The target is a class D sortase from Bacillales.

Target sequence: MTKTLSEAKEIVSNERNTPKVFNPKLNDIIGIISIPKLEKDLPIIVGTDDEQLNKGVGHYIGTKYPGENGQILLSGHRDTVFRGLGNLLHGDEIKLDVEYGSFSYEIVNTYIVDADDTTVINFDLDEEVLVLSTCYPFQYVGDAPQRYIIEAKPRNK

Starting binder: QSFFDALFSYSSDVRDLFQRIMAKLAALRNAGGSSADVSRYEREAIEAYQEGNFEKLEEIYREVQ

Here is the predicted structure of the unmutated complex.
Amino acid sequence: MTKTLSEAKEIVSNERNTPKVFNPKLNDIIGIISIPKLEKDLPIIVGTDDEQLNKGVGHYIGTKYPGENGQILLSGHRDTVFRGLGNLLHGDEIKLDVEYGSFSYEIVNTYIVDADDTTVINFDLDEEVLVLSTCYPFQYVGDAPQRYIIEAKPRNK
Amino acid sequence: QSFFDALFSYSSDVRDLFQRIMAKLAALRNAGGSSADVSRYEREAIEAYQEGNFEKLEEIYREVQ
């Protein structure tokens, strides 16, 4: 995670050349999620299998990216990268930094769903919405039966 | 806003088709379709999307109609 975060910082700091196109692939490091209230800066990797989630916060492949209209879905392990996520409240800030810009979001909703609930993923949205997902209950030992969901909307949009 | 439209336009056909496939598979699963068939198509669609394989995505899309 520390090496991956360093790589993510290099990517977001090398904006001398604005990218012509942004088309990340599985396992690409695309940026940093920052949660100021938790004092966390975490790398974002494309993909949500164990390989990516062991390195940082996973971007659900096929969902949108910061600045686009639609859902951005990010997942993380509750006992590492998303430890303390349950302390966040409505109005708290989440920031995403990617190679083409910085984006700020405000939490507007939190809720719990079953672990196999596919309705959390919504490709029909036409507004930008950031969604974070982690295992729930937070102290559950083994495969947690549920997911804790945070929804956040752009502050500067 | 036009900057972001240009930035993402290169990938739009592949991503749009992938998202249409994934939406159809979710609908099939919710309607009680074969979970094994849906899961197989999901894996194939994700693989094709990662490779940028538009032709494979078109094939999958036709098969899940």
């Amino acid at each position: 995670m520390t090496k991956t975060l360093s790589e993510a910082k290099e990517i977001v700091s090398n904006e001398r050349n604005t990218p012509k196109v942004f088309n990340p692939k599985l396992n690409d490091i695309i940026g940093i999620i920052s949660i100021p209230k938790l004092e966390k800066d975490l790398p974002i990797i494309v993909g949500t299998d164990d390989e990516q989630l062991n390195k940082g916060v996973g971007h659900y492949i096929g969902t949108k990216y910061p600045g686009e209209n639609g859902q951005i879905l990010l997942s993380g392990h509750r006992d590492t990268v998303f430890r303390g996520l349950g302390n966040l409240l409505h109005g708290d800030e989440i920031k995403l930094d990617v190679e083409y810009g910085s984006f700020s979001y405000e939490i507007v909703n939190t809720y719990i769903v079953d672990a196999d609930d596919t309705t959390v993923i919504n490709f029909d949205l036409d507004e930008e919405v950031l969604v974070l997902s982690t295992c729930y209950p937070f102290q559950y030992v083994g495969d947690a039966p549920q997911r804790y969901i945070i929804e956040a909307k752009p502050r500067n949009k | 806003q036009s900057f972001f439209d240009a930035l993402f336009s290169y990938s739009s056909d592949v991503r749009d088709l992938f998202q249409r496939i994934m939406a159809k598979l979710a609908a099939l699963r919710n309607a009680g379709g074969s979970s094994a068939d849906v899961s197989r198509y999901e894996r194939e669609a994700i693989e094709a999307y990662q490779e940028g394989n538009f032709e494979k995505l078109e094939e999958i899309y036709r098969e899940v109609q």

Every structure and outcome here is a computed prediction, and no binding was measured.

## Step 1: positions 7, 8 and 19

Q: The starting binder has no reliable placement on the target, so its Leu7, Phe8 and Gln19 have no known partners. What does L7P + F8W + Q19G do?

A: Predicted affinity decreases, and the placement stays uncertain. Contacts offer no explanation, though proline and glycine both tend to destabilize helices. The starting design remains the baseline.

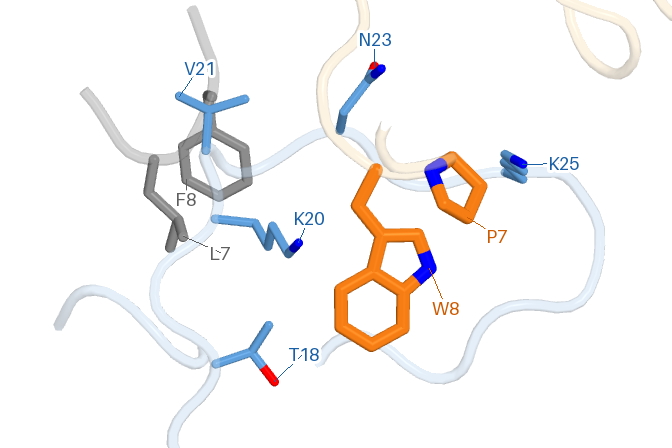
F8W and L7P near target Lys20, Val21 and Asn23, with the old binder laid onto the new pose, old side chains gray, new ones orange and target residues blue. Throughout, dashed lines are the polar contacts of just the one model drawn; the description keeps to bonds found in a majority of the models.

## Step 2: positions 46 and 50

Q: Binder Ile46 and Gln50, in the second helix, also have no established contacts. How does I46E + Q50F fare?

A: Predicted binding is stronger, and both substitutions enter the baseline. Phe50 lies against target Lys25, Leu26, Val46 and Ile61, with a backbone hydrogen bond to Lys25, while Glu46 meets Ile61. An aromatic ring on this largely nonpolar patch plausibly anchors the binder, though neither change is tested alone.

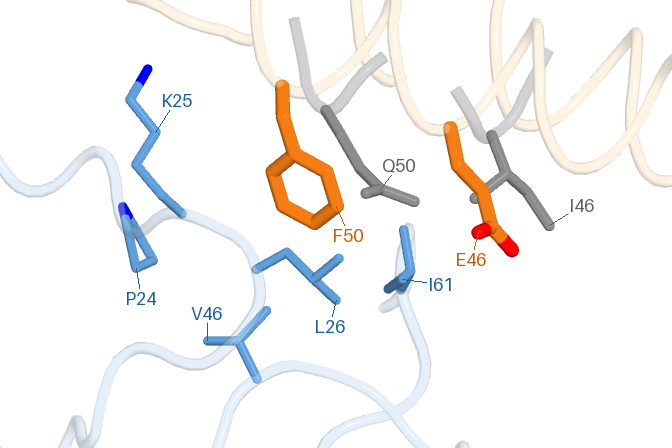
Q50F and I46E with target Lys25, Leu26, Val46 and Ile61.

## Step 3: positions 8 and 30

Q: Binder Phe8 rests on target Phe22, Tyr65, Glu68 and Tyr100, while Asn30 grazes target Thr118. What follows from F8A + N30S?

A: The pair is expected to hurt and is dropped. Ala8 only brushes Phe22, Ser30 skims Asp116 and Thr118, and binder Leu7 loses target Val21. A methyl group probably cannot fill the space the ring leaves among the aromatics.

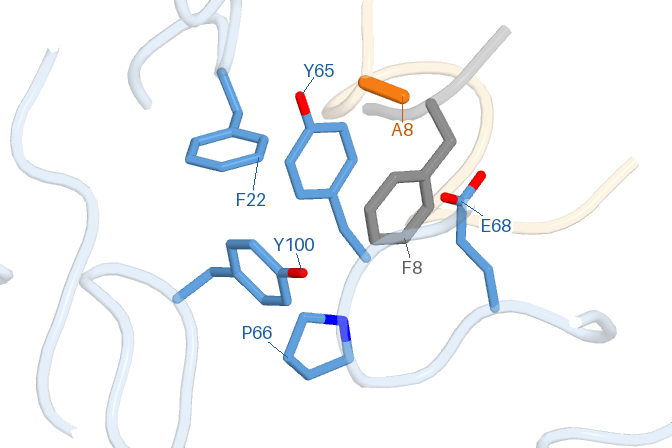
F8A with target Phe22, Tyr65, Glu68 and Tyr100.

## Step 4: positions 8, 21 and 30

Q: Binder Phe8 and Asn30 sit as before, and Ile21 has no lasting target contact. What about F8R + I21V + N30D?

A: This variant is predicted to bind more weakly and is set aside. Its placement is unreliable. Losing the aromatic packing of Phe8 may matter in this baseline, but the three effects cannot be separated.

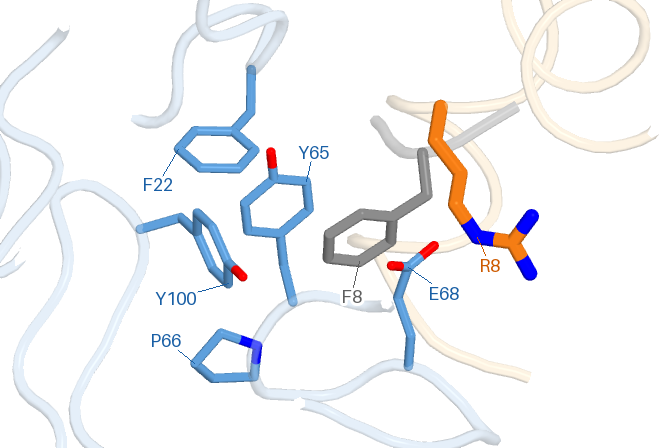
F8R with target Phe22, Tyr65, Glu68 and Tyr100.

## Step 5: positions 7 and 50

Q: Binder Leu7 touches target Val21, Phe22 and Tyr100, and Phe50 covers the patch around target Leu26. What happens with L7V + F50L?

A: Predicted affinity decreases sharply, so the baseline stands. The model no longer places the binder with confidence. Both replacements are nonpolar but smaller, suggesting that size or shape matters at one or both sites.

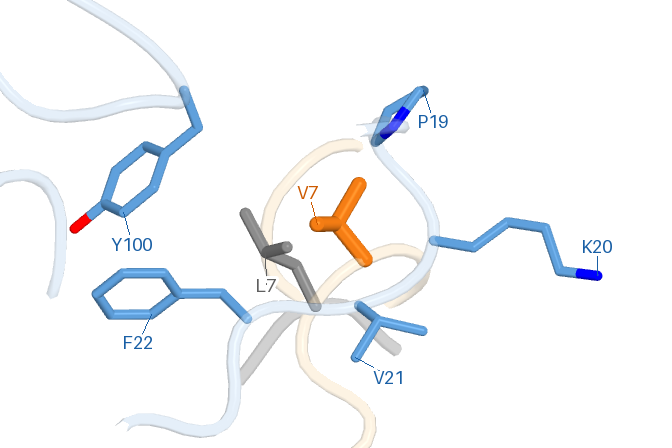
L7V with target Val21, Phe22 and Tyr100.

## Step 6: positions 23 and 26

Q: Binder Ala23 makes no steady contact, and Ala26 just reaches target Thr118. What is the effect of A23K + A26F?

A: The pair is predicted to improve binding and is carried forward. Lys23 lies on target Phe123 and forms a salt bridge with Asp124. Phe26 covers target Thr118, Ile121 and Phe123, and binder Phe3 gains target Thr18. The longer side chains apparently reach a nonpolar surface and a neighboring charge that alanine cannot.

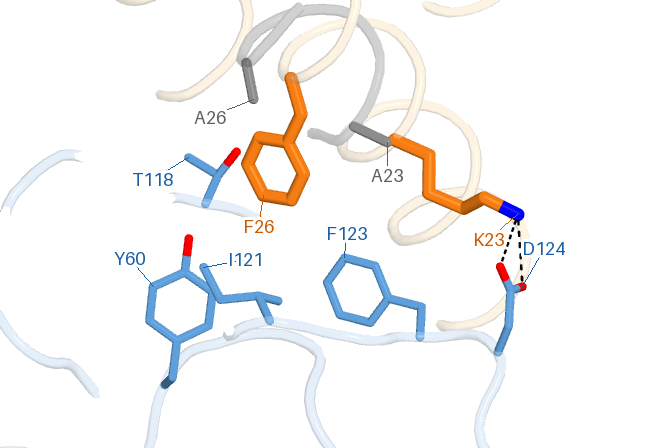
A26F and A23K with target Thr118, Ile121, Phe123 and Asp124.

## Step 7: positions 1, 15 and 22

Q: Binder Arg15 lies along target Gly62 and the like-charged Lys64, and forms a salt bridge with Glu68. Binder Met22 touches target Phe123, while Gln1 has no steady partner. How does Q1I + R15F + M22S turn out?

A: Predicted binding is much weaker, and nothing is kept. No dependable pose emerges. Phenylalanine cannot form the salt bridge and serine offers little nonpolar surface, so either could be responsible.

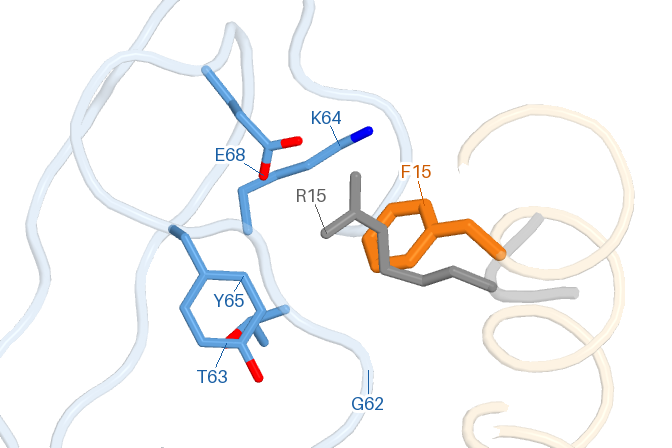
R15F with target Gly62, Lys64 and Glu68.

## Step 8: positions 49 and 50

Q: Binder Tyr49 and Phe50 both lean on target Ile61, with Phe50 extending to Lys25, Leu26 and Val46. What does Y49V + F50D bring?

A: It is expected to hurt badly and is discarded. The binder's position becomes uncertain, probably because two rings are gone and a carboxylate is costly to bury against nonpolar residues.

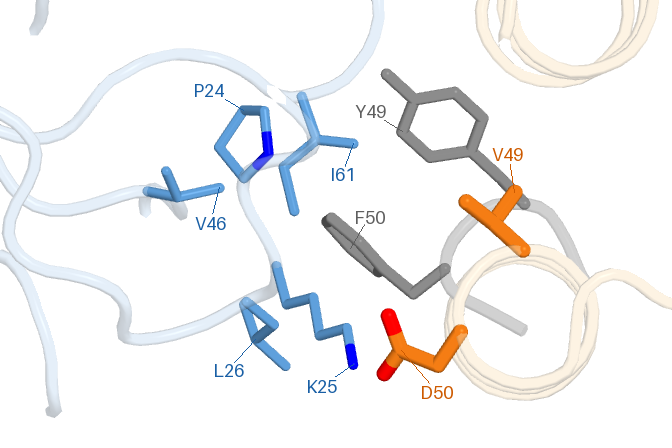
F50D and Y49V with target Lys25, Leu26, Val46 and Ile61.

## Step 9: positions 7 and 26

Q: Binder Leu7 now touches target Pro19, Val21, Phe22 and Tyr100, with a backbone hydrogen bond to Phe22. Binder Phe26 spans target Thr118, Ile121 and Phe123. What comes of L7F + F26L?

A: Predicted affinity decreases, leaving the baseline in place. Phe7 adds target Lys20 but lacks the hydrogen bond, and Leu26 misses Phe123. Binder Phe3, Phe4 and Arg15 lose target Thr18, Phe103 and Gly62, respectively, which suggests that the helix sits slightly differently.

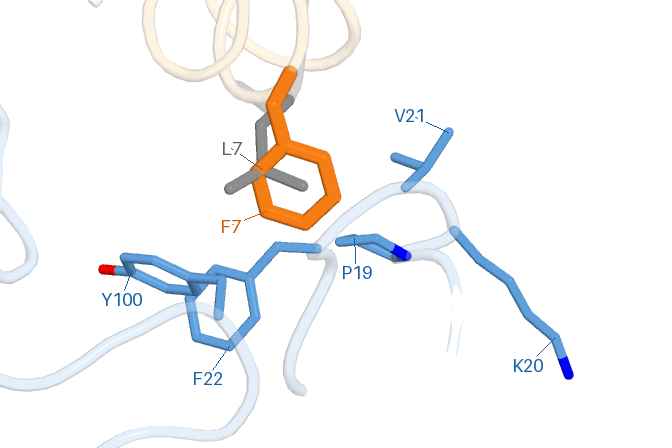
L7F with target Pro19, Lys20, Val21, Phe22 and Tyr100.

## Step 10: positions 11 and 55

Q: Binder Ser11 lightly touches target Phe22 and Asn23, and Glu55, in the third helix, has no regular contact. Does S11L + E55D change anything?

A: The variant is predicted to bind more tightly and becomes the baseline. Leu11 settles against target Asn23 and Tyr65, while Asp55 remains without a partner. Leucine, which fills more space and favors helices, is the likelier contributor, although it is not tested separately.

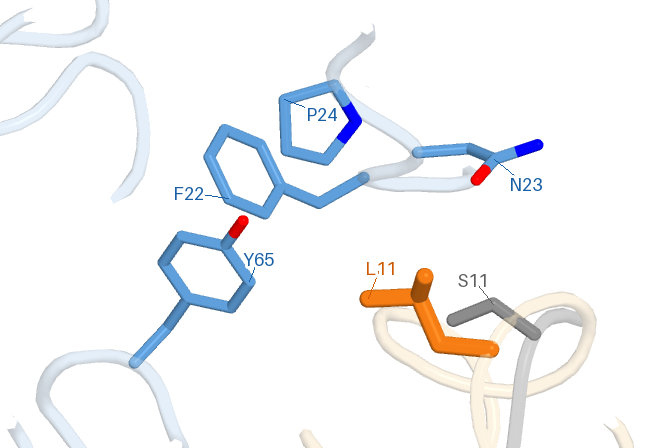
S11L with target Phe22, Asn23 and Tyr65.

## Step 11: positions 15 and 19

Q: Binder Arg15 pairs with target Glu68, while Gln19 hydrogen-bonds to the backbone of target Gly62 and touches Phe123. What is the result of R15S + Q19V?

A: A large decrease in predicted affinity rules it out. The pose is unresolved. Serine cannot make the salt bridge, and the valine side chain cannot make the hydrogen bond, so lost polar contacts are a likely cause.

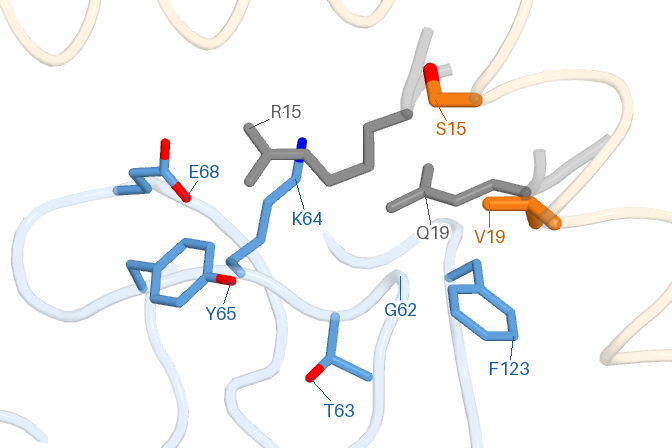
R15S and Q19V with target Gly62, Lys64, Glu68 and Phe123.

## Step 12: positions 10, 46 and 50

Q: Binder Tyr10 touches target Val21, while Glu46 and Phe50 share target Ile61. Where does Y10E + E46F + F50K lead?

A: It is predicted to impair binding severely, and the baseline holds. No trustworthy placement remains. Lysine at 50 would bring a positive charge to a nonpolar patch beside target Lys25, a plausible cost alongside the other two changes.

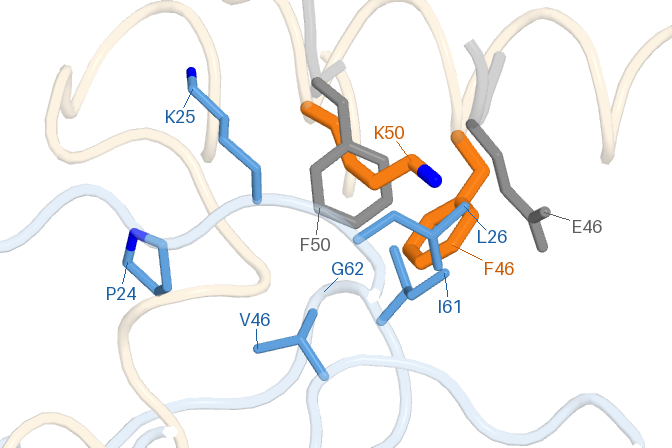
F50K and E46F with target Lys25, Leu26 and Ile61, the variant laid onto the earlier design's pose.

## Step 13: positions 7 and 19

Q: Binder Leu7 nestles by target Pro19, Val21, Phe22 and Tyr100, and Gln19 bonds to the backbone of target Gly62. How does L7Q + Q19W compare?

A: Predicted binding is far weaker, and both are dropped. Gln7 trades the leucine's contacts for a hydrogen bond to the backbone of target Lys20. Trp19 touches Gly62, Thr63 and Phe123 without the hydrogen bond. Each site seems to receive chemistry that suits it less well.

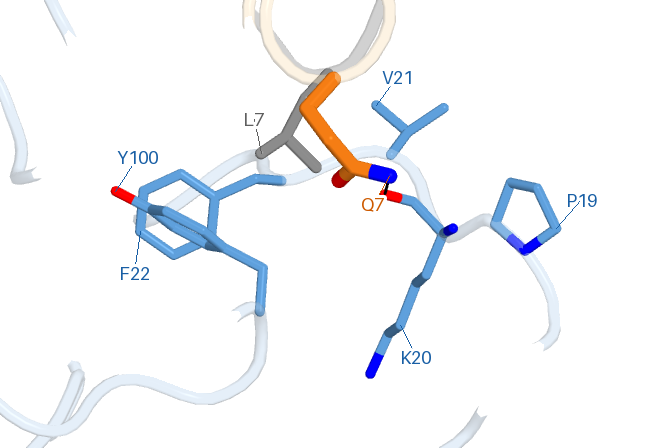
L7Q with target Lys20, Val21, Phe22 and Tyr100.

## Step 14: positions 8, 15 and 26

Q: Binder Phe8 sits among target Phe22, Tyr65 and Tyr100, Arg15 pairs with target Glu68, and Phe26 covers target Ile121 and Phe123. What does F8Y + R15Y + F26Q do?

A: The combination is expected to hurt greatly and is not adopted. With no reliable pose, the cause is uncertain, but it removes both a salt bridge and a well-packed ring at 26.

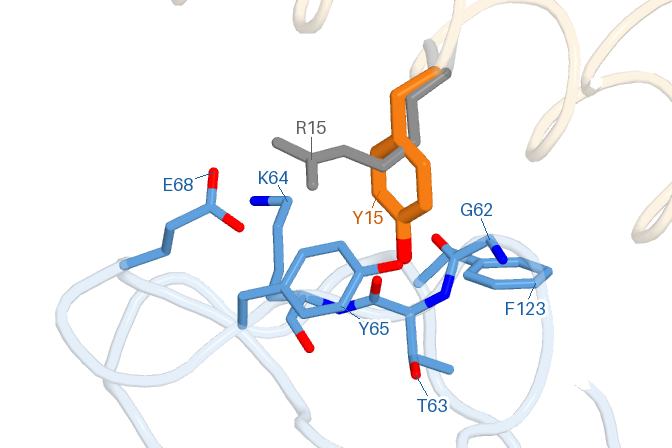
R15Y with target Gly62, Lys64 and Glu68, the variant laid onto the earlier design's pose.

## Step 15: positions 7 and 10

Q: Binder Leu7 and Tyr10 both touch target Val21, and Leu7 also reaches Pro19, Phe22 and Tyr100. What happens with L7E + Y10F?

A: Predicted affinity decreases, so neither stays. Glu7 keeps only Val21, and Phe10 has no steady contact. Binder Phe4 and Leu11 lose target Gly67 and Tyr65, respectively. A charge probably fits poorly in the nonpolar spot that leucine occupies.

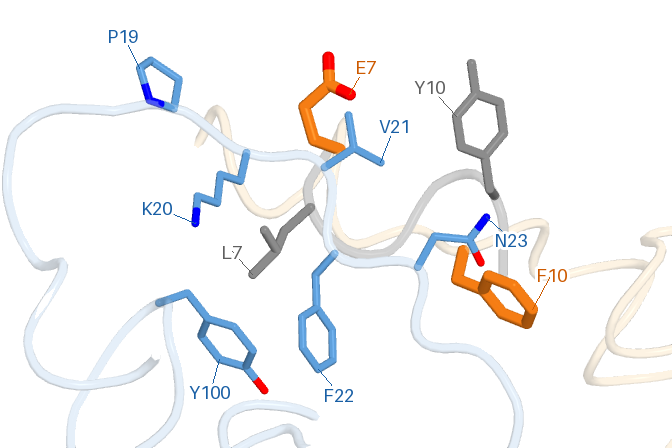
L7E and Y10F with target Pro19, Val21, Phe22 and Tyr100.

## Step 16: positions 8, 26 and 50

Q: Binder Phe8, Phe26 and Phe50 lie on the patches around target Phe22, Ile121 and Leu26, respectively. What if each gains a hydroxyl through F8Y + F26Y + F50Y?

A: The variant is predicted to bind much more weakly and is rejected. Its placement is uncertain. At least one site may lack room or a hydrogen-bond partner for the hydroxyl.

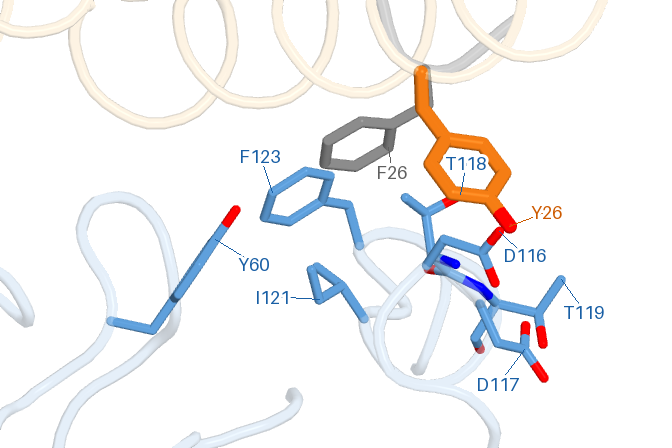
F26Y with target Thr118, Ile121 and Phe123, the variant laid onto the earlier design's pose.

## Step 17: positions 26 and 46

Q: Binder Phe26 contacts target Thr118, Ile121 and Phe123, and Glu46 contacts target Ile61. How does F26L + E46L fare?

A: It is predicted to impair binding, and the baseline is unchanged. Leu46 still meets Ile61, but Leu26 retains only Thr118. As in step 9, leucine misses Phe123, suggesting that this site needs the reach of a ring.

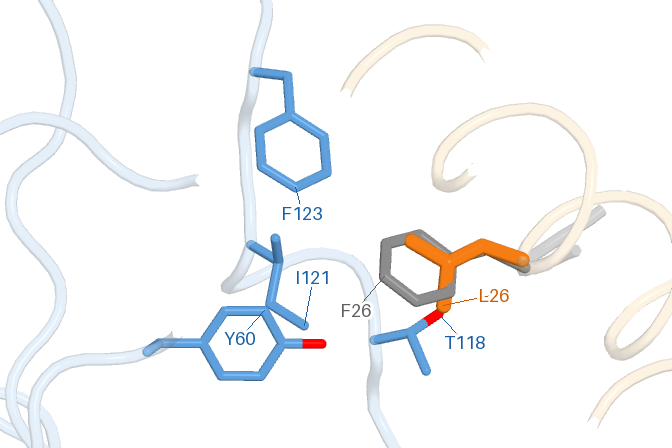
F26L with target Thr118, Ile121 and Phe123.

## Step 18: positions 4, 8 and 30

Q: Binder Phe4 touches target Gly67, Tyr100 and Phe103. Binder Phe8 touches target Phe22, Tyr65, Glu68 and Tyr100, and Asn30 grazes target Thr118. What follows from F4E + F8R + N30D?

A: Predicted affinity increases, and all three join the baseline. Glu4 forms a salt bridge with target Lys20, Arg8 hydrogen-bonds to the Lys20 backbone, and both touch Val21. Asp30 still grazes Thr118. Binder Leu7 gives up Pro19 and Phe22, including the hydrogen bond.

This end of the helix appears to exchange aromatic packing for a polar grip. F8R and N30D also appear in step 4, so the difference may lie in Glu4, in keeping Ile21, or in the substitutions adopted since.

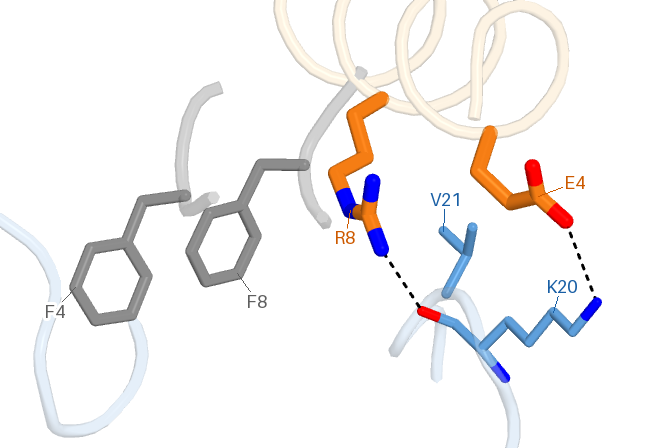
F8R and F4E with target Lys20 and Val21, the old binder laid onto the new pose.

## Step 19: positions 7 and 46

Q: Binder Leu7 now touches only target Val21, and Glu46 rests on target Ile61. What is the effect of L7T + E46A?

A: Predicted binding is much weaker, and the pair is dropped. Neither new residue holds a contact, and binder Glu4 and Arg8 also lose Val21. The shorter side chains probably cannot reach their partners, and Leu7 may help seat its neighbors.

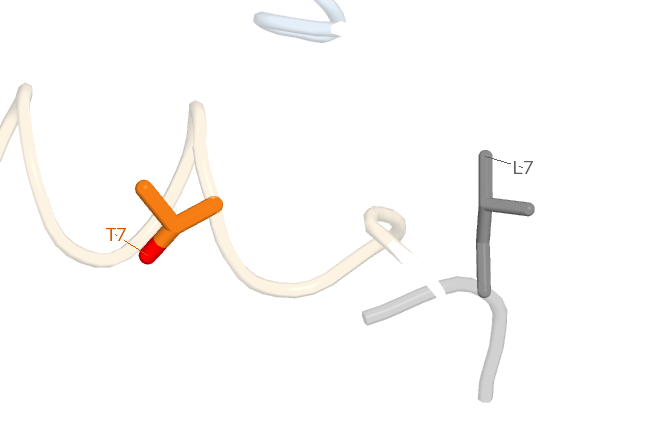
L7T, with the old binder laid onto the new pose and no target residue close enough to be drawn.

## What the predictions favor

The best design comes from step 18 and carries F4E + F8R + S11L + A23K + A26F + N30D + I46E + Q50F + E55D. Its interface is confidently modelled, and its predicted binding is far stronger than that of the starting binder.

Final binder: QSFEDALRSYLSDVRDLFQRIMKKLFALRDAGGSSADVSRYEREAEEAYFEGNFDKLEEIYREVQ

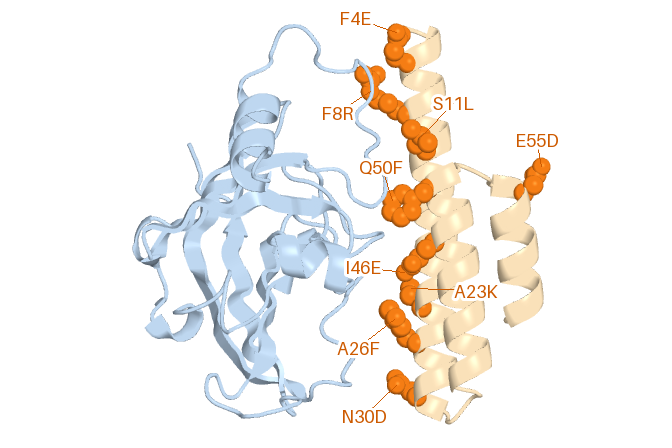
The final complex, with the target pale blue, the binder pale orange and side chains that differ from the start as orange spheres.

The predictions favor phenylalanine on two largely nonpolar patches: binder Phe50 on target Lys25, Leu26, Val46 and Ile61, and binder Phe26 on target Thr118, Ile121 and Phe123. Binder Phe18, Glu46 and Tyr49 add packing on target Ile61, as Met22 does on Phe123. Leucines at binder positions 7 and 11 suit target Val21 and Asn23.

Around this packing, they favor polar side chains with matching partners. Binder Glu4, Arg15 and Lys23 form salt bridges with target Lys20, Glu68 and Asp124, respectively, while binder Arg8 and Gln19 bond to the backbones of target Lys20 and Gly62. Position 8 depends on context, with phenylalanine favored in the earlier baseline and arginine accepted alongside Glu4.

Because substitutions come in groups, individual effects remain inferences. With that caveat, the predictions argue against replacing binder Leu7, Arg15 or Gln19, and against smaller, polar or charged side chains at binder positions 26 and 50.